User: What surface of the DUF1364 domain-containing protein does this antibody Fv cover?

The target sequence is MSKSNKLRNSARGQECNIRIPSVCNFNPETTILAHVGSGAGWGGKSRDIEGSFCCSACHDAIDGRTRTPFTAIELKLWAKEGAERTREHWEQIGLIKVPA

The starting design is VH: EVQLVQSGAEVKKPGESLKISCKGSGYTLTDRHAGWVRQMPGKGLEWMGIIYLENSITRYSPSFQGQVTISADKSISTAYLQWSSLKASDTAMYYCARQDEENVGAWFWGQGTLVTVSS VL: DIQMTQSPSSLSASVGDRVTITCRASQSISRQLNWYQQKPGKAPKLLIYAASNLQSGVPSRFSGSGSGTDFTLTISSLQPEDFATYYCQQLRDLPYTFGQGTKVEVK

Structure prediction before any mutation:
């Protein structure tokens, strides 16, 4: 199993790290690894390591599928915080190396 | 038009159990958050906890974790707040606050349920 | 927990006055702040959500501003029905804490 598959699979059963107020459904069964920001990168590994554990409701909001009173910039800030929490989790469980 | 109707006032003794309700009417309330807020006599508002009605998953304020149970029955658009053993210090007004599917960020409030616990 | 501090705790004002109430968060909450009005014996009523968005049915004399840690509710010309207690609430992180309230009283 590739490192990218391990990162994506590690989202199973995890709490949402994005946690948009009034949006987050709290349901770890819906959690996926969401690609935040532009989502662009080279290779699947690069893009996945920049992702965040994200419930289905927060994912819909970030992708613009549901309306919120929040600006795109505010949504991106929550997504970036989620990605930071997700990288902390991966470091704690040994899926990625502690950065310098 | 969304309306939230809470169950009626309660007079209880310490040690008794209680379950109060907050029923929504109007469209779309069943898939969003419901929260409970306590207001002790003469005091401000305190956030107790929140439930997502569709999946019944809850999050509690640390002060209320283990003190109350928040639950829901989405088939009748109702959220609940319950105590297994009331204390005199639970005397307060209890409000539910909910949102509908189309007004993310906006919250609607029930009329409140007065709970009086006295020996 | 994010602490919310309102100022002032109370104020006296006359009909027609411009009223300003402030709310300060112990850490940045971006724009994730609601304002409520509560009259004695009544449930709180939402006035402003996400710092500056006026709730449907709320008079335009109410406005909200701020981002980060400092927020303001303004009533441009106080009306008799505006004598009430006002609360801010942060919705950035659980628990969604309230400020202690600001009572607006007739002068």
């Amino acid at each position: 199993m590739s490192k990218s598959n391990k990162l994506r699979n590690s989202a199973r059963g995890q709490e949402c790290n994005i946690r948009i107020p009034s949006v987050c459904n709290f349901n770890p069964e819906t959690t996926i690894l969401a690609h935040v920001g532009s989502g662009a990168g080279w290779g699947g590994k690069s893009r996945d390591i920049e992702g965040s554990f994200c419930c289905s409701a927060c994912h819909d909001a970030i992708d613009g599928r549901t309306r919120t009173p929040f600006t795109a910039i505010e949504l991106k800030l929550w997504a970036k915080e989620g990605a930071e929490r997700t990288r902390e989790h991966w470091e704690q469980i040994g899926l990625i190396k502690v950065p310098a | 038009e969304v309306q939230l109707v809470q169950s009626g006032a309660e007079v209880k003794k310490p040690g008794e159990s209680l379950k109060i309700s907050c029923k929504g009417s109007g469209y779309t309330l069943t898939d969003r958050h419901a929260g409970w807020v306590r207001q002790m006599p003469g005091k401000g508002l305190e956030w107790m906890g929140i439930i997502y009605l569709e999946n019944s998953i809850t999050r509690y304020s640390p002060s209320f974790q283990g003190q109350v149970t928040i639950s829901a029955d989405k088939s009748i658009s109702t959220a609940y707040l319950q105590w297994s053993s009331l204390k005199a210090s639970d005397t307060a007004m209890y409000y539910c606050a909910r949102q509908d599917e189309e007004n993310v960020g906006a919250w609607f409030w029930g009329q409140g349920t007065l709970v009086t616990v006295s020996s | 927990d994010i602490q919310m501090t309102q100022s002032p705790s109370s104020l006296s004002a006359s009909v027609g006055d411009r009223v300003t109430i402030t709310c300060r968060a112990s850490q940045s909450i971006s724009r994730q702040l609601n304002w409520y009005q509560q009259k004695p014996g009544k449930a709180p009523k939402l006035l402003i959500y996400a710092a500056s968005n006026l709730q449907s049915g709320v008079p335009s004399r109410f406005s909200g501003s701020g981002s980060g840690t400092d927020f303001t509710l303004t009533i441009s010309s106080l009306q008799p029905e505006d004598f009430a207690t006002y609360y801010c609430q942060q919705l950035r992180d659980l628990p969604y804490t309230f400020g202690q309230g600001t009572k607006v009283e007739v002068k």

Expert: It covers a target loop around S22 to N27, nearby E15, a second loop around P69, and a helix bearing E74, W78 and E81. The heavy chain mostly meets the loops, and the light chain the helix. Numbering is sequential along each chain, rather than following an antibody scheme. All structures and binding effects described here are computed predictions, not laboratory measurements.

User: The first step pairs heavy Y52A in CDR-H2 with light A50W in CDR-L2. What happens?

Expert: Predicted affinity is about the same, so the starting design stays. Alanine keeps the tyrosine's contact with target F26 but loses N25, while the tryptophan newly reaches target E74 and W78. The loss and gain may cancel.

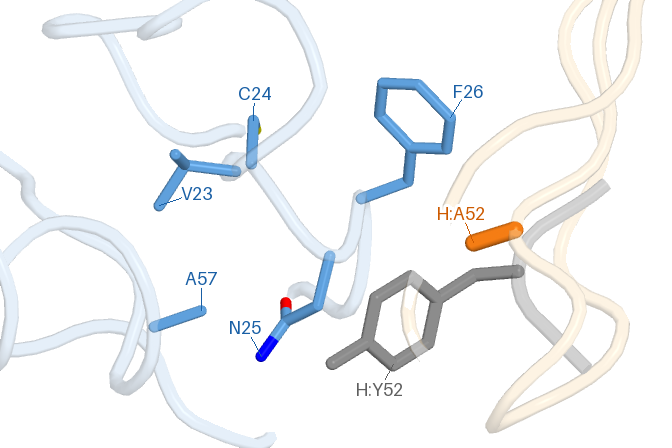
Heavy Y52A near target N25 and F26, with the old side chain gray, the new one orange and target residues blue. The close-ups each come from a single predicted structure, whose polar contacts are dashed; the description keeps to bonds found in a majority of the models.

User: What about light Q32R, in CDR-L1?

Expert: It is expected to reduce affinity and is dropped. Glutamine rests against target W78, but with arginine the antibody has no reliable placement. A long, charged side chain may fit poorly beside that ring.

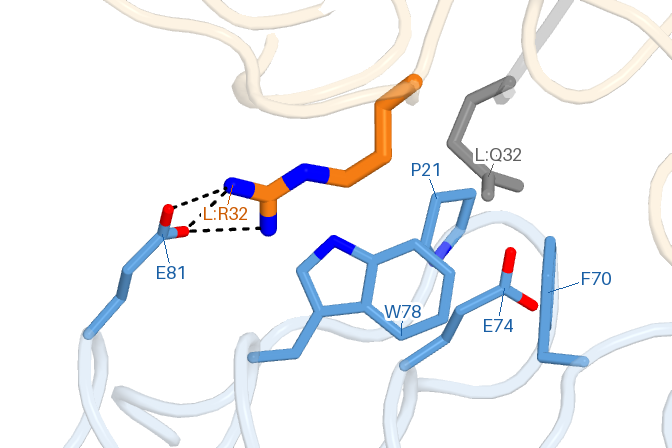
Light Q32R with target F70, E74 and W78.

User: And heavy G105L in CDR-H3 with light S30E in CDR-L1?

Expert: The modelled interaction gets much stronger, making this the best design so far. Neither original residue touched the target consistently. Now leucine lies against target P69 and F70, and glutamate against L77, despite the like charge of nearby E81. Light Q32 and Y96 also gain hydrogen bonds to target E74 and the S22 backbone, respectively. Covering more nonpolar surface plausibly helps, though neither change can be credited alone.

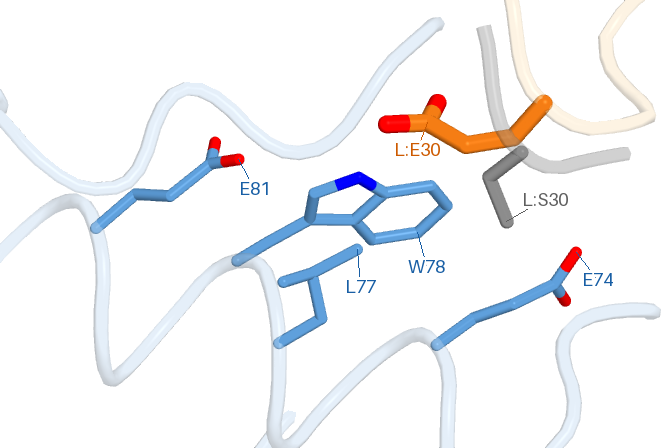
Light S30E beside target L77, W78 and E81.

User: On that design, what do heavy H33V in CDR-H1 and light Q32R do?

Expert: They are expected to reduce affinity sharply and are discarded. Histidine hydrogen-bonded to the backbone of target S22 and C24, which valine's side chain cannot do, and glutamine touched F70, E74 and W78. The variant has no dependable pose, so its contacts cannot be read.

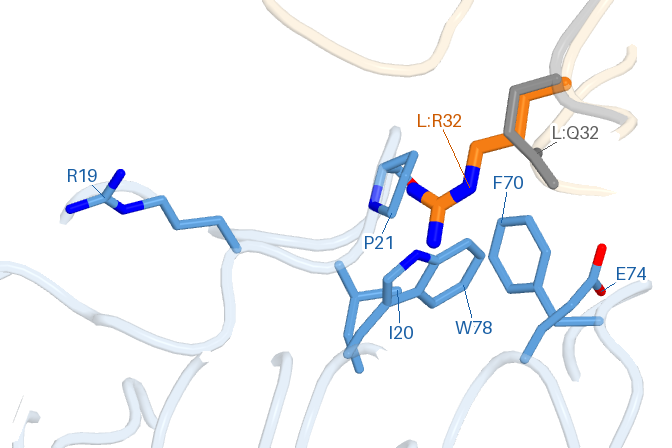
Light Q32R laid onto the earlier design's pose, near target F70, E74 and W78.

User: Suppose the step is heavy H33T with heavy R59F in CDR-H2?

Expert: The modelled interaction gets much weaker, and neither is kept. The antibody docks differently. Threonine touches only target S22, without histidine's backbone bonds, and phenylalanine meets R67 and P69, whereas arginine touched F26 and formed a salt bridge with E15. Those polar links may help set the orientation.

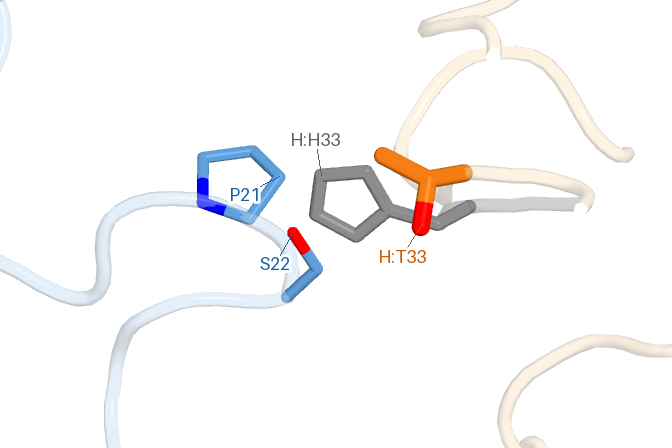
Heavy H33T near target P21 and S22, with the old binder laid onto the new pose.

User: How about heavy N103F in CDR-H3 and light R92V in CDR-L3?

Expert: A large drop in affinity is predicted, so both are rejected. Asparagine touched target P69, and arginine paired with E81. Valine cannot supply that charge, but with no trustworthy pose the cause remains uncertain.

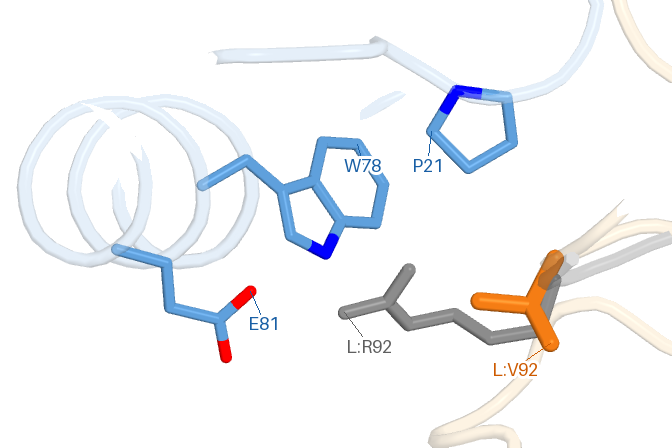
Light R92V laid onto the earlier design's pose, near target W78 and E81.

User: What follows from heavy Y52N, L53I and R59K, all in CDR-H2, plus light Q32I?

Expert: This step is expected to enhance affinity and becomes the best design so far. Isoleucine at light 32 gives up the hydrogen bond to target E74 but adds P21 to its contacts with F70 and W78, a nonpolar cluster that should suit it. Lysine preserves the E15 salt bridge, asparagine only grazes N25 and F26, and heavy 53 stays off the target. Heavy H33 loses contact with S22 and V23. The gain belongs to the four changes together.

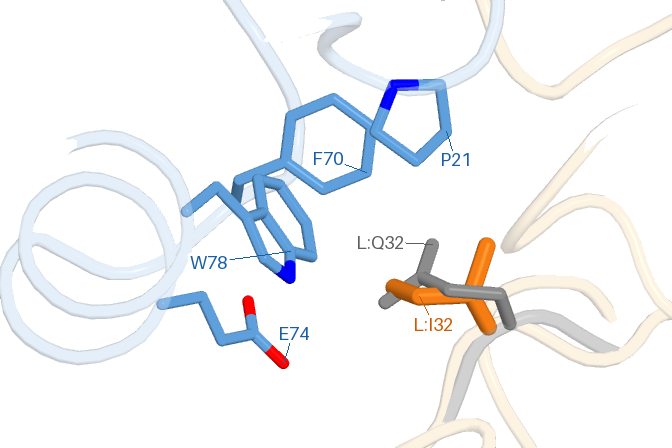
Light Q32I among target P21, F70 and W78.

User: From there, what does light I32V do?

Expert: Modelled affinity is essentially unchanged, and isoleucine stays. Valine, one carbon smaller, still meets target P21, F70 and W78, although two other residues lose a little packing. Either beta-branched side chain seems to fit.

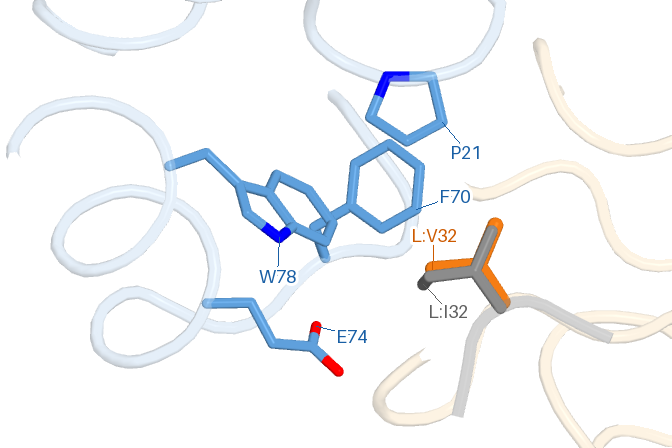
Light I32V among target P21, F70 and W78.

User: Next come heavy K59R and L105H with light E30S and I32L. How do they fare?

Expert: The modelled interaction gets far weaker, and none carries forward. Histidine loses target P69, leucine loses P21 and F70, and serine gives up L77 and a hydrogen bond to W78. Arginine keeps the E15 bridge and adds a bond to the F26 backbone, but the lost packing apparently matters more.

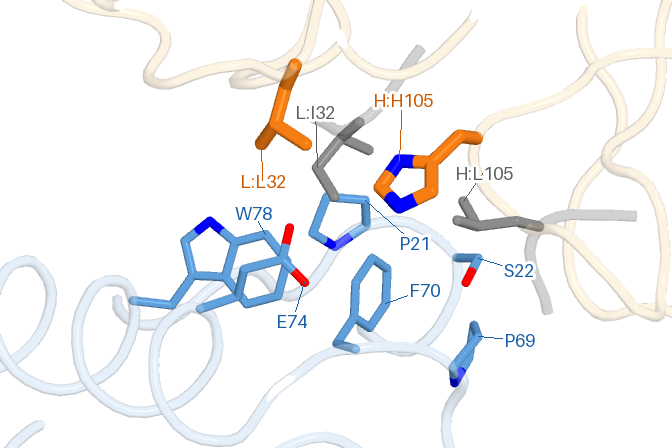
Light I32L and heavy L105H around target P21, P69, F70 and W78.

User: And heavy Q99S in CDR-H3 with light R31N in CDR-L1?

Expert: They are expected to reduce affinity greatly and are set aside. Serine appears too short for glutamine's hydrogen bond to the target S22 backbone. Arginine both bonded to the P69 backbone and formed a salt bridge with E74, whereas asparagine manages only a neutral hydrogen bond to E74.

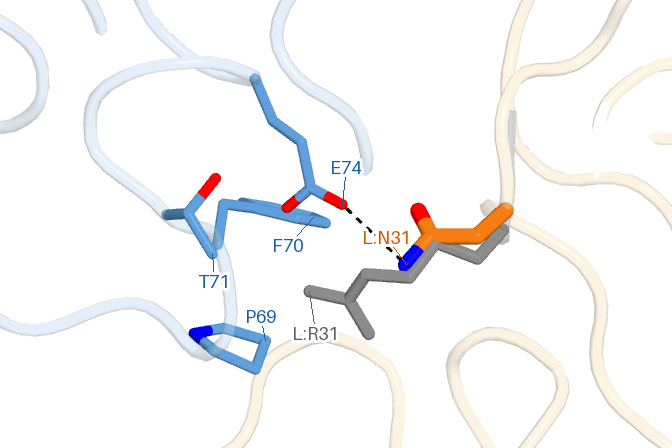
Light R31N near target P69 and E74.

User: What about light R31L alone?

Expert: The modelled interaction gets weaker, so arginine stays. Leucine merely brushes target E74 and can form neither the salt bridge nor the bond to the P69 backbone. As a lone change, this points directly to the value of light R31.

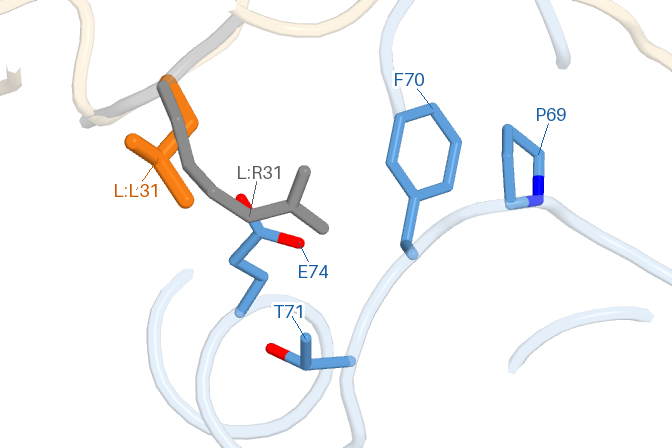
Light R31L near target P69 and E74.

User: Take light R31Y and I32V, with light L91F and L94I in CDR-L3. What results?

Expert: Affinity is expected to fall, and the set is dropped. Tyrosine touches target F70 and hydrogen-bonds to E74 and the T71 backbone, but lacks arginine's charge. The other three positions keep their contacts, with light 91 still only skimming P21 and S22. The missing salt bridge is a plausible cause, though it is not isolated here.

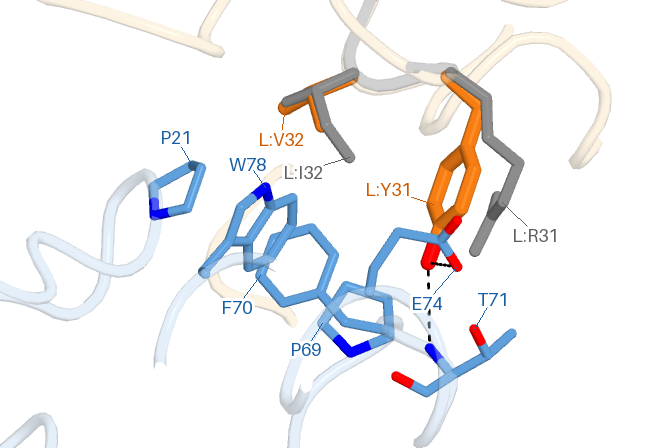
Light R31Y and I32V with target F70, T71, E74 and W78.

User: What does light Y96W, in CDR-L3, do?

Expert: It is expected to enhance affinity and gives the best design so far. Tyrosine hydrogen-bonded to the backbone of target S22, while tryptophan presses against that residue instead. The larger ring may fill the space well enough to outweigh the lost bond.

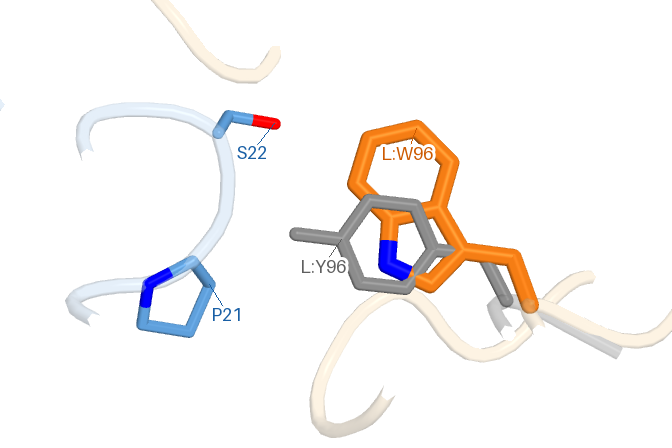
Light Y96W beside target P21 and S22.

User: Then light R92K with light W96Y?

Expert: The modelled interaction weakens, so both are discarded. Lysine still touches target W78 but loses arginine's salt bridge to E81, so positive charge alone seems insufficient. Tyrosine regains its S22 bond, while heavy V104 loses its own backbone bond there. The reversal at 96 could by itself explain the decline.

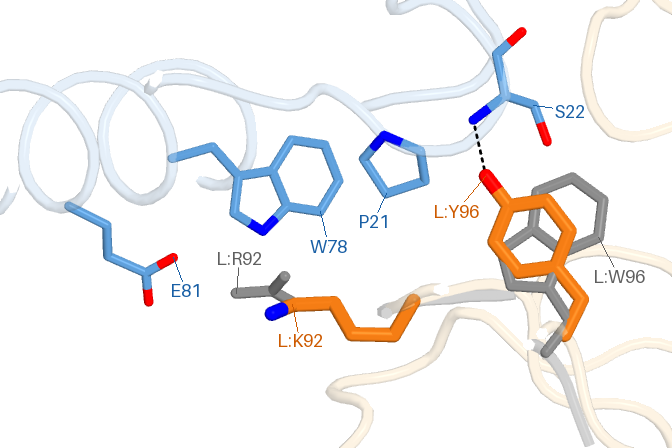
Light R92K and W96Y with target S22, W78 and E81.

User: How do heavy N52G, N55S and I57M in CDR-H2 fare with light L94N?

Expert: They are expected to reduce affinity and are not kept. Glycine loses target N25, serine loses the hydrogen bond to its backbone, and both methionine and the new light asparagine lose F26. Loosening the hold on that loop probably accounts for the result.

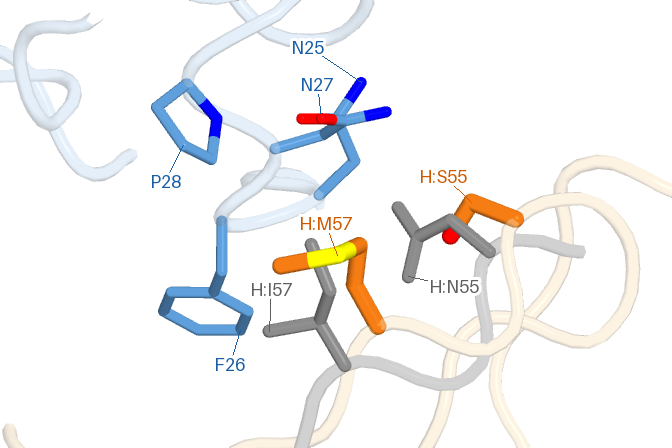
Heavy I57M and N55S near target N25, F26 and N27.

User: What about heavy L105E with light R31H?

Expert: Predicted binding is much weaker, and both are rejected. Glutamate still meets target P69 and F70, but puts a charge against nonpolar rings, which is probably costly. Histidine hydrogen-bonds to E74 without arginine's salt bridge or P69 backbone bond.

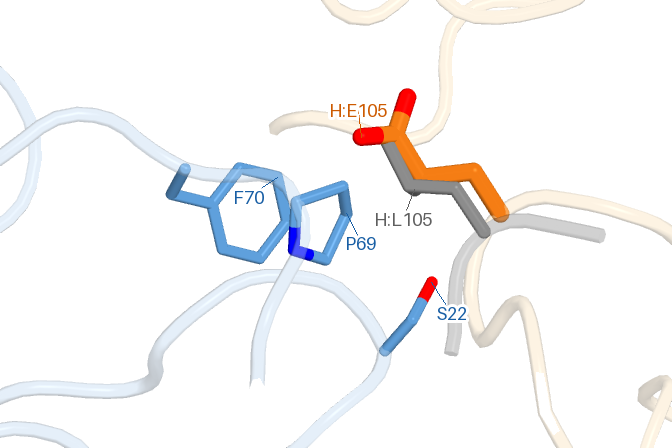
Heavy L105E against target P69 and F70.

User: And heavy D31N in CDR-H1 and heavy L105M, with light R31L and R92Y?

Expert: The modelled interaction gets far weaker, so the best design so far stands. Methionine keeps target P69 and F70, and heavy 31 loses only glancing contacts. The light changes remove the salt bridges to E74 and E81, and heavy K59 loses its bridge to E15. Losing all three is the likeliest explanation.

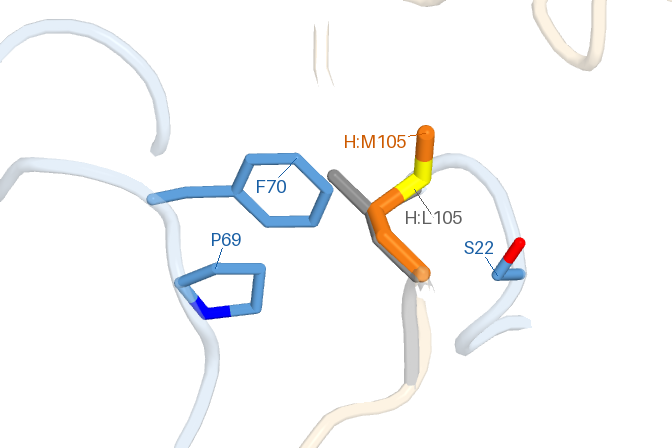
Heavy L105M against target P69 and F70.

User: Which design is best overall?

Expert: The one carrying heavy Y52N, L53I, R59K and G105L with light S30E, Q32I and Y96W. It is predicted to bind far more strongly than the start, with a confidently modelled interface.

Its sequence is VH: EVQLVQSGAEVKKPGESLKISCKGSGYTLTDRHAGWVRQMPGKGLEWMGIINIENSITKYSPSFQGQVTISADKSISTAYLQWSSLKASDTAMYYCARQDEENVLAWFWGQGTLVTVSS VL: DIQMTQSPSSLSASVGDRVTITCRASQSIERILNWYQQKPGKAPKLLIYAASNLQSGVPSRFSGSGSGTDFTLTISSLQPEDFATYYCQQLRDLPWTFGQGTKVEVK

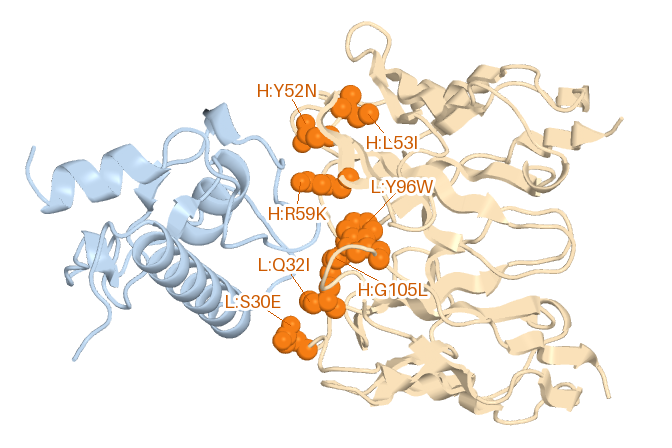
The final complex, with the target pale blue, the binder pale orange and side chains that differ from the start as orange spheres.

User: So what does this target want from a binder?

Expert: The predictions favor nonpolar packing framed by salt bridges. Target P21, P69, F70 and W78 suit isoleucine or valine at light 32, valine at heavy 104 and leucine at heavy 105, while F26 is covered by heavy I50 and I57 and light L94. Tryptophan is preferred to tyrosine at light 96, against S22.

The favored charges are arginine at light 31 for target E74, arginine at light 92 for E81, and lysine or arginine at heavy 59 for E15. Heavy H33, N55 and Q99 supply hydrogen bonds to the backbone of the S22 loop, and light E30 bonds to W78.

The predictions argue most directly against arginine at light 32 and against replacing light R31 with leucine. From combined changes, they also caution against polar residues at heavy 105, uncharged ones at light 92, and giving up the backbone bonds or the cover over F26.